A methionine in the first turn of a short helix is the landmark of this site on the target, an MTH865-like family protein. An aspartate follows it in the chain, and a second helix nearby offers more nonpolar surface.

The target sequence is: MSTEAELREEFITAFEDAEYPVTGQMDLVPALPKGPRTKFEAGGVSFSVMELASKLGSHADFPYEDVESLVDDIMDALREEDEI

The starting design, an 82-residue minibinder, is: MSKREFVREVKKEMIEAGKRNAHPRDHGFTLEEAREFLDEFIEVKPSPKAFIVLAGELYIKAASEEVKQEVLDRAEEFLLAQ

Predicted structure:
Amino acid sequence: MSTEAELREEFITAFEDAEYPVTGQMDLVPALPKGPRTKFEAGGVSFSVMELASKLGSHADFPYEDVESLVDDIMDALREEDEI
Amino acid sequence: MSKREFVREVKKEMIEAGKRNAHPRDHGFTLEEAREFLDEFIEVKPSPKAFIVLAGELYIKAASEEVKQEVLDRAEEFLLAQ
């Protein structure tokens, strides 16, 4: 499984239990295993959810109706920021 | 523009950004949640624009006026340090 595919699965798993529609990035954080200290890792890439929030803020189009739409934009934000 | 005026204008934009991007939740963010989220977010050194979006959401969805004031105070500290 590629690094991108691995991250996508991690993000889906992390956010699938969020309350949809999701109306803002701070609503996602309390549901995470370590809240704002949660980290995502795949291959040699690692970043915290707060780093993710910092990158997503310019690419987001809230509200999101489902986890796949949210994660698609997260992946797009990471690609535009040259993280993956 | 003076530093004081800059901070005041950014606080206004923060509040407006929160209103545009947030829906009410069943319960608001507590003081402890807001403090923890701001602490962790400031640590990753966000741009002022990214900070405004996050802080705006915390402000609009805050559980109490005490939490709203905390967000404003923390935003002022962050922006003045820029």

All structures and outcomes here are computed, with effects on binding judged from models of the complex rather than measured.

At the start, that methionine, target M26, touches binder F29, L54, E57 and L58. Its neighbour D27 forms salt bridges with binder R25 and K61, while the binder's second helix lies across target P36, M50 and S54. Each trial mutates the working design, the best variant so far, and is compared with it.

Trial 1 pairs E40Y in the binder's second helix with L54N in its third, and I'd call the pair about neutral for predicted binding. Y40 trades a salt bridge with target R37 for a hydrogen bond and reaches target M50. N54 leaves target M26 to hydrogen-bond with Q25, while binder F37 loses target P30 and P36. Gains and losses may cancel, and neither mutation is kept.

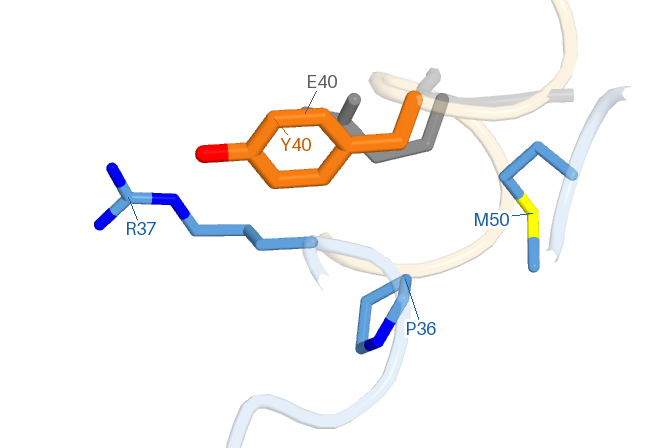
E40Y beside target P36, R37 and M50, with the old side chain gray, the new one orange and target residues blue. Here and below, any dashes link polar atoms that lie close in one sampled model; the text follows the consensus of the predictions, so the two can differ.

In trial 2, F37L with L58M seems to hurt predicted binding. Binder F37, in the second helix, rests against target V29, P30, P36 and M50, and binder L58, in the third, against target M26. Both replacements stay hydrophobic but change shape. The variant cannot be placed reliably, so the cause stays open.

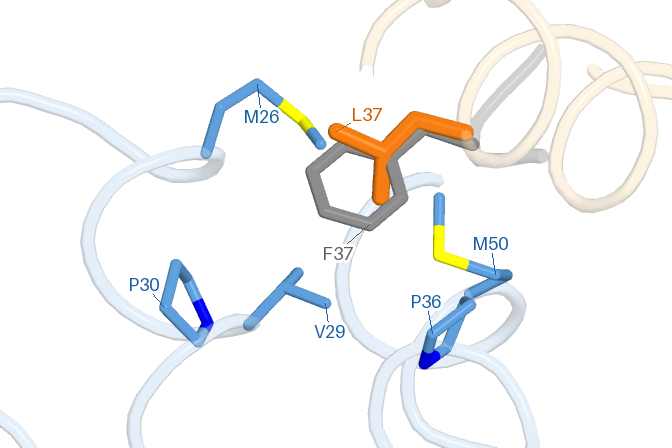
F37L with target M26, V29, P30, P36 and M50.

With D26L and E57A in trial 3, the binder plausibly binds worse, by prediction. Its loop residue D26 has no steady partner, but E57, in the third helix, hydrogen-bonds to the backbone of target Q25 and M26. Alanine's side chain cannot do that, a likely cost, though no dependable model confirms it.

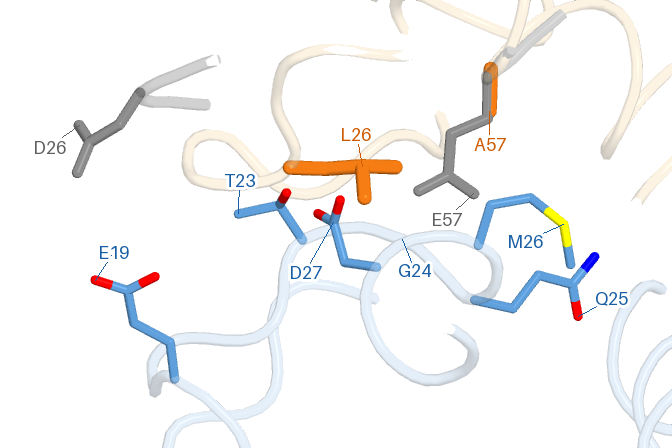
E57A and D26L overlaid on the earlier pose, near target E19 and T23 through D27.

Trial 4 combines E40D and L58Y, which I'd call a heavy loss for predicted binding. Aspartate shortens the side chain that reaches target R37, and tyrosine puts a bulky ring where leucine meets target M26. Crowding is possible, but the binder's placement is too uncertain to tell.

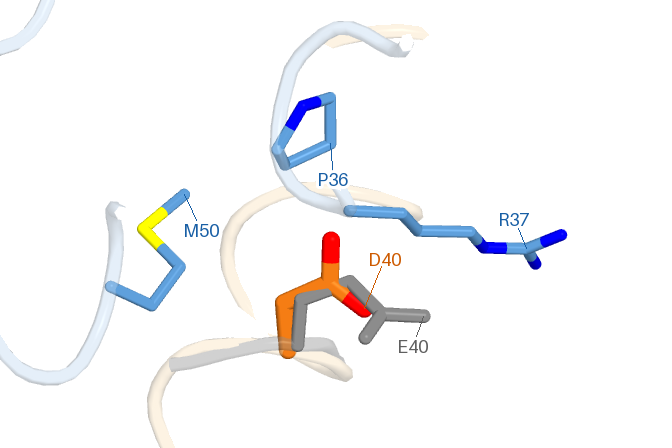
E40D overlaid on the earlier pose, with target P36, R37 and M50.

In trial 5, E57Q with L58Q seems to hurt modelled binding badly. One mutation removes the charge facing the backbone of target Q25 and M26, and the other makes a hydrophobic neighbour of that methionine polar. No settled arrangement emerges, and either could be responsible.

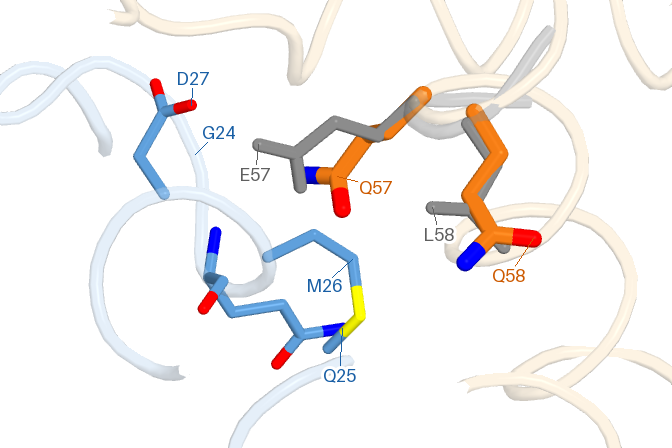
E57Q and L58Q on the earlier pose, beside target G24, Q25, M26 and D27.

With E57D alone in trial 6, the binder is predicted to bind far better, and this becomes the working design. D57 keeps the backbone hydrogen bonds to target Q25 and M26 without glutamate's close approach to the like-charged target D27. The start of a helix exposes backbone NH groups, and a short carboxylate probably caps them well. The binder also shifts: its N21 reaches target G24, Q25 and F62, while its H23, E36 and F37 lose target T23, P36 and V29, respectively.

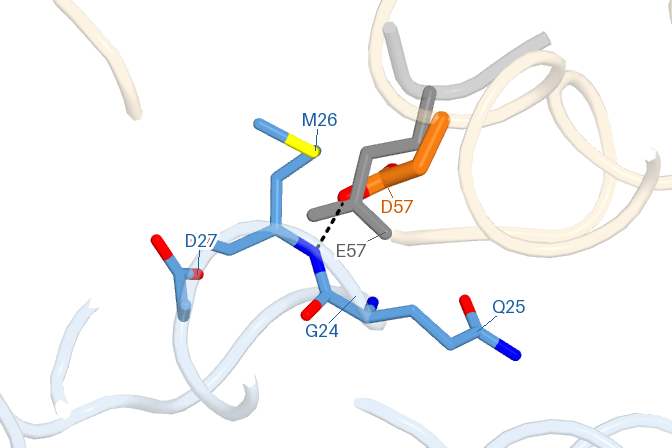
E57D with target G24, Q25, M26 and D27.

Trial 7 joins P24L to F37L, and I'd call it a large predicted setback. Binder P24, in the first helix, touches target T23, and binder F37 now lies against target M26 and P30. The variant has no trustworthy pose, so contacts do not explain the result.

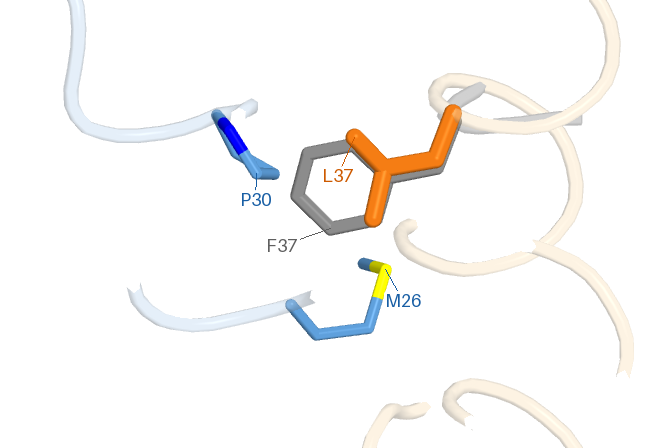
F37L superposed on the earlier pose, beside target M26 and P30.

In trial 8, P24L with L54F seems to help predicted binding, and both join the working design. L24 still touches target T23. F54 keeps target Q25 and M50, gives up V29 and adds M26 and A53, so its ring plausibly bridges the two methionines. As the pose moves, binder N21 loses its contacts, binder F29 meets target P30, and binder E36 reaches target P36 and pairs with R37. Neither mutation can claim the gain alone.

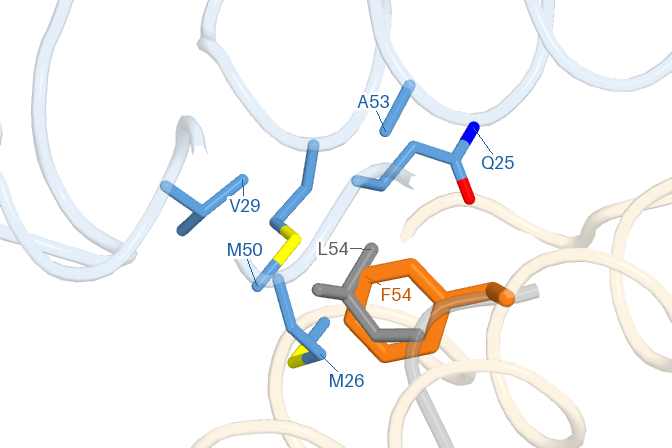
L54F among target Q25, M26, V29, M50 and A53.

With D57S in trial 9, the binder is expected to bind far worse. Serine can form hydrogen bonds, but it is uncharged and shorter than the aspartate that meets the backbone of target Q25 and M26. Although the variant yields no reliable structure, this single change suggests that the carboxylate anchors the interface.

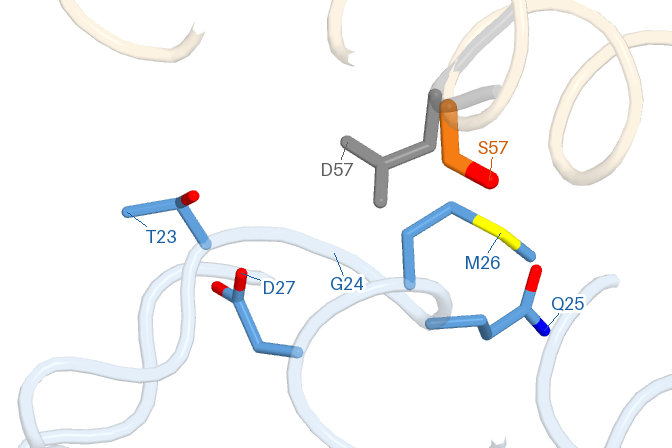
D57S on the earlier pose, with target T23 through D27.

Trial 10 brings F41Q and D57Q, which I'd call a severe loss for computed binding. Binder F41, in the second helix, covers target M50, A53 and S54, and glutamine would offer them less nonpolar surface. Q57 also lacks the charge at the target's helix start. The resulting pose is uncertain, and the effects cannot be separated.

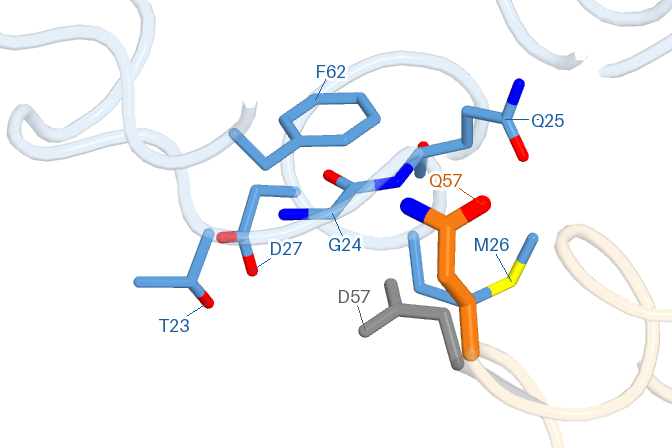
D57Q overlaid on the earlier pose, with target T23 through D27 and F62.

In trial 11, F37I with F54H seems to weaken predicted binding greatly. A branched side chain replaces the ring against target M26, P30 and P36, and a smaller, more polar ring replaces the one between target M26 and M50. Poorer hydrophobic cover is a reasonable guess, without a firm model to check it.

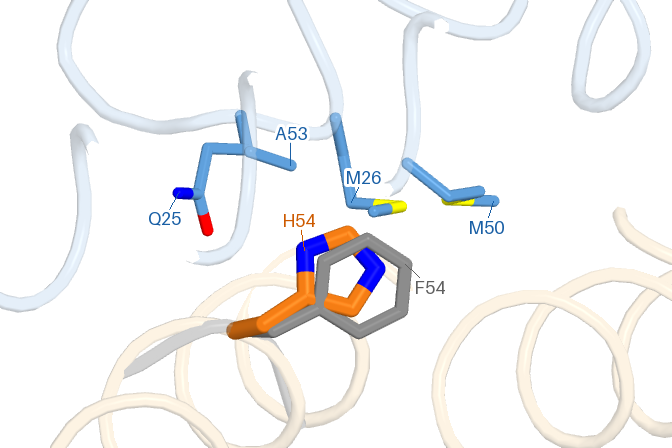
F54H on the earlier pose, among target Q25, M26, M50 and A53.

With P46Y in trial 12, the modelled binder plausibly binds far worse. Its P46, in the loop between the second and third helices, only grazes target S54, so lost contact explains little, and the variant finds no convincing position. Proline may shape the turn, or there may be no room for a larger residue.

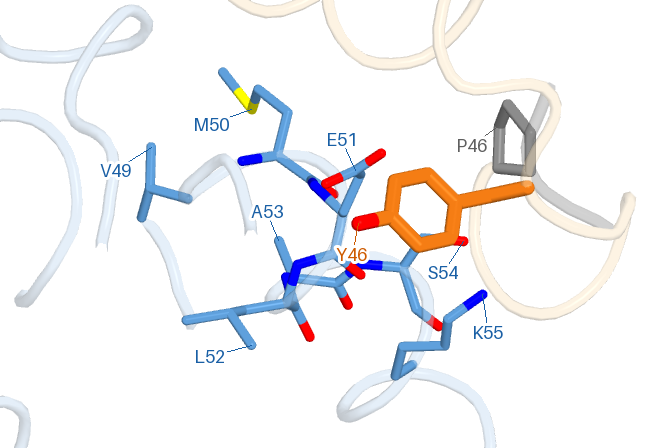
P46Y superposed on the earlier pose, beside target V49 through K55.

Trial 13 pairs F54W with K61H, and I'd call it a large loss for predicted binding. W54 retains target M26 and M50 but loses Q25 and A53. H61, in the third helix, keeps a hydrogen bond to target T23 and touches M26, but forfeits the salt bridge with target D27. Binder F37 also leaves target P30. Both ring fit and lost charge may contribute.

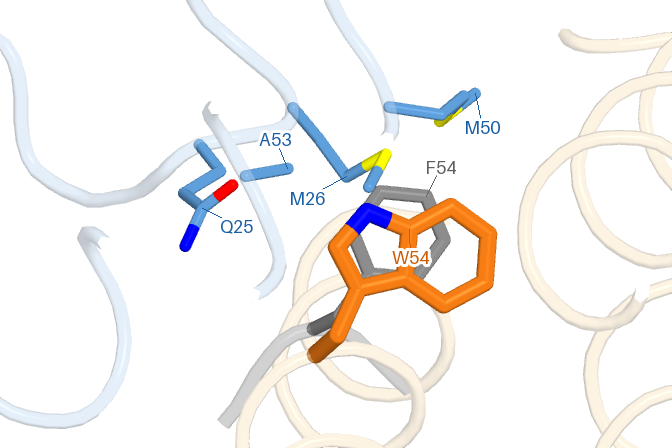
F54W with target Q25, M26, M50 and A53.

In trial 14, F54N with D57L seems to damage computed binding severely. Asparagine removes the ring between target M26 and M50, and leucine's side chain cannot accept hydrogen bonds from the target backbone. Each probably mismatches its surroundings, though no credible complex is available to show how.

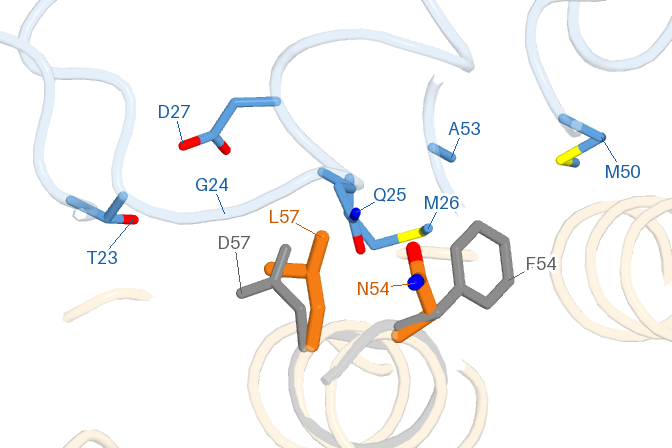
D57L and F54N on the earlier pose, with target T23 through D27, M50 and A53.

With E40A in trial 15, the binder is predicted to bind better, and the mutation is carried forward. A40 still touches target P36 and M50, although the salt bridge to target R37 is gone. Binder F29 and F37 move from target P30 to V29, and F37 adds target G35. The small side chain may let its neighbours settle, and the salt bridge appears dispensable.

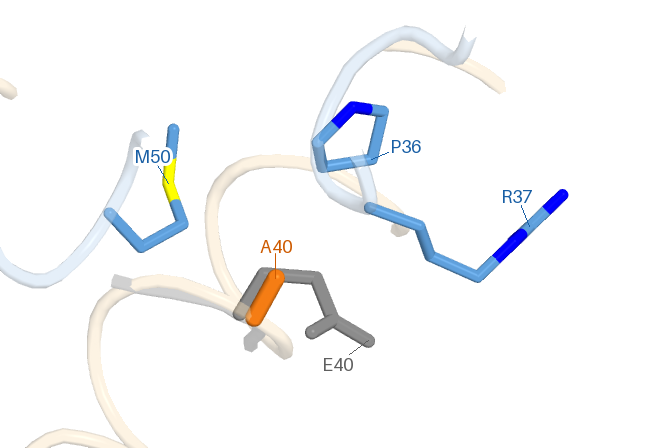
E40A beside target P36, R37 and M50.

Trial 16 combines D26K and F37L, which I'd call a winner for predicted binding, and both are kept. Where binder D26 has no steady contact, K26 forms a salt bridge with target D27 and hydrogen-bonds to the backbone of target E19 and P21. L37 keeps target V29 and P36 but releases G35 and M50. A close approach between binder D57 and target D27, present again by this stage, also disappears. Lysine plausibly suits this acidic patch, but its share is not isolated. F37L, earlier part of losing pairs, is at least tolerated here.

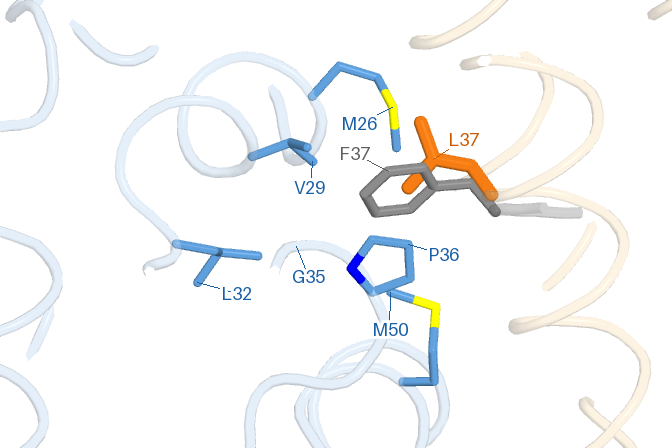
F37L among target M26, V29, L32, G35, P36 and M50.

In trial 17, P46L with K61R seems to hurt predicted binding sharply. The binder again loses its loop proline. Arginine preserves the charge of binder K61, but its broader tip may fit less well among target T23, M26 and D27. With the pose unresolved, neither can be singled out.

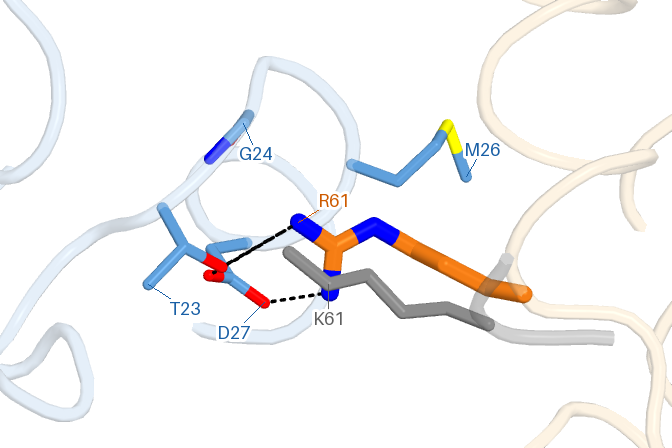
K61R with target T23, G24, M26 and D27.

With F54Y and K61Y in trial 18, the modelled binder plausibly binds worse. Y54 keeps target M26, M50 and A53. Y61 hydrogen-bonds to target T23 and D27, and binder H27 gains a hydrogen bond to the backbone of target M26. These additions may not repay the lost salt bridge with target D27, or the cost of a hydroxyl near nonpolar surface.

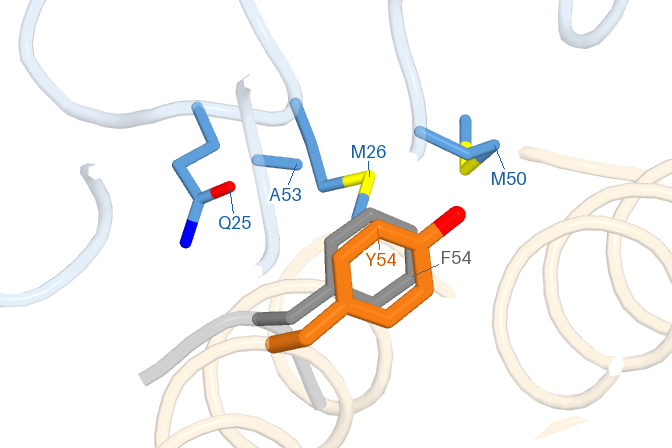
F54Y among target Q25, M26, M50 and A53.

The best design overall is that of trial 16, carrying P24L, D26K, F37L, E40A, L54F and E57D. It is predicted to bind far better than the start, with a confidently modelled interface.

Its sequence is: MSKREFVREVKKEMIEAGKRNAHLRKHGFTLEEARELLDAFIEVKPSPKAFIVFAGDLYIKAASEEVKQEVLDRAEEFLLAQ

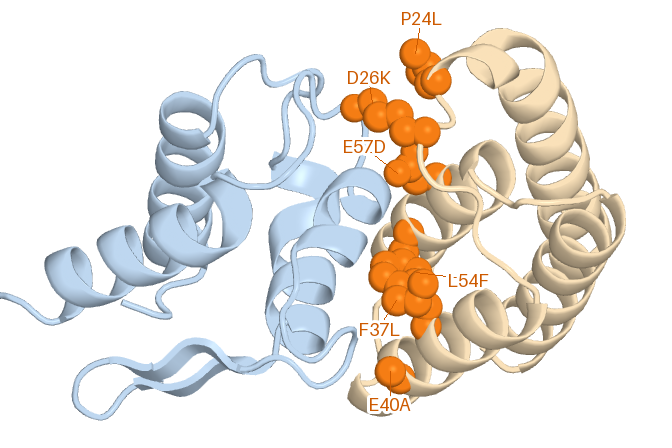
The final complex, with the target pale blue, the binder pale orange and side chains that differ from the start as orange spheres.

The predictions favor a binder organized around target M26 and the helix start it occupies. The clearest preference is aspartate at binder position 57, accepting hydrogen bonds from the backbone of target Q25 and M26. Hydrophobic binder residues F29, F54 and L58 surround the methionine, while binder A40, F41, V44 and F54 cover target M50. Lysines at binder positions 26 and 61 complement target D27 and bond to the loop before it. Alanine is favored over glutamate at binder position 40, and leucines are accommodated at 24 and 37, although the evidence for most positions comes from paired mutations.

The predictions argue against lengthening or neutralizing binder D57 and against replacing the loop proline P46. More tentatively, they disfavor giving up binder K61, putting polar residues at binder positions 41 and 58, and exchanging binder F54 for a larger or more polar side chain.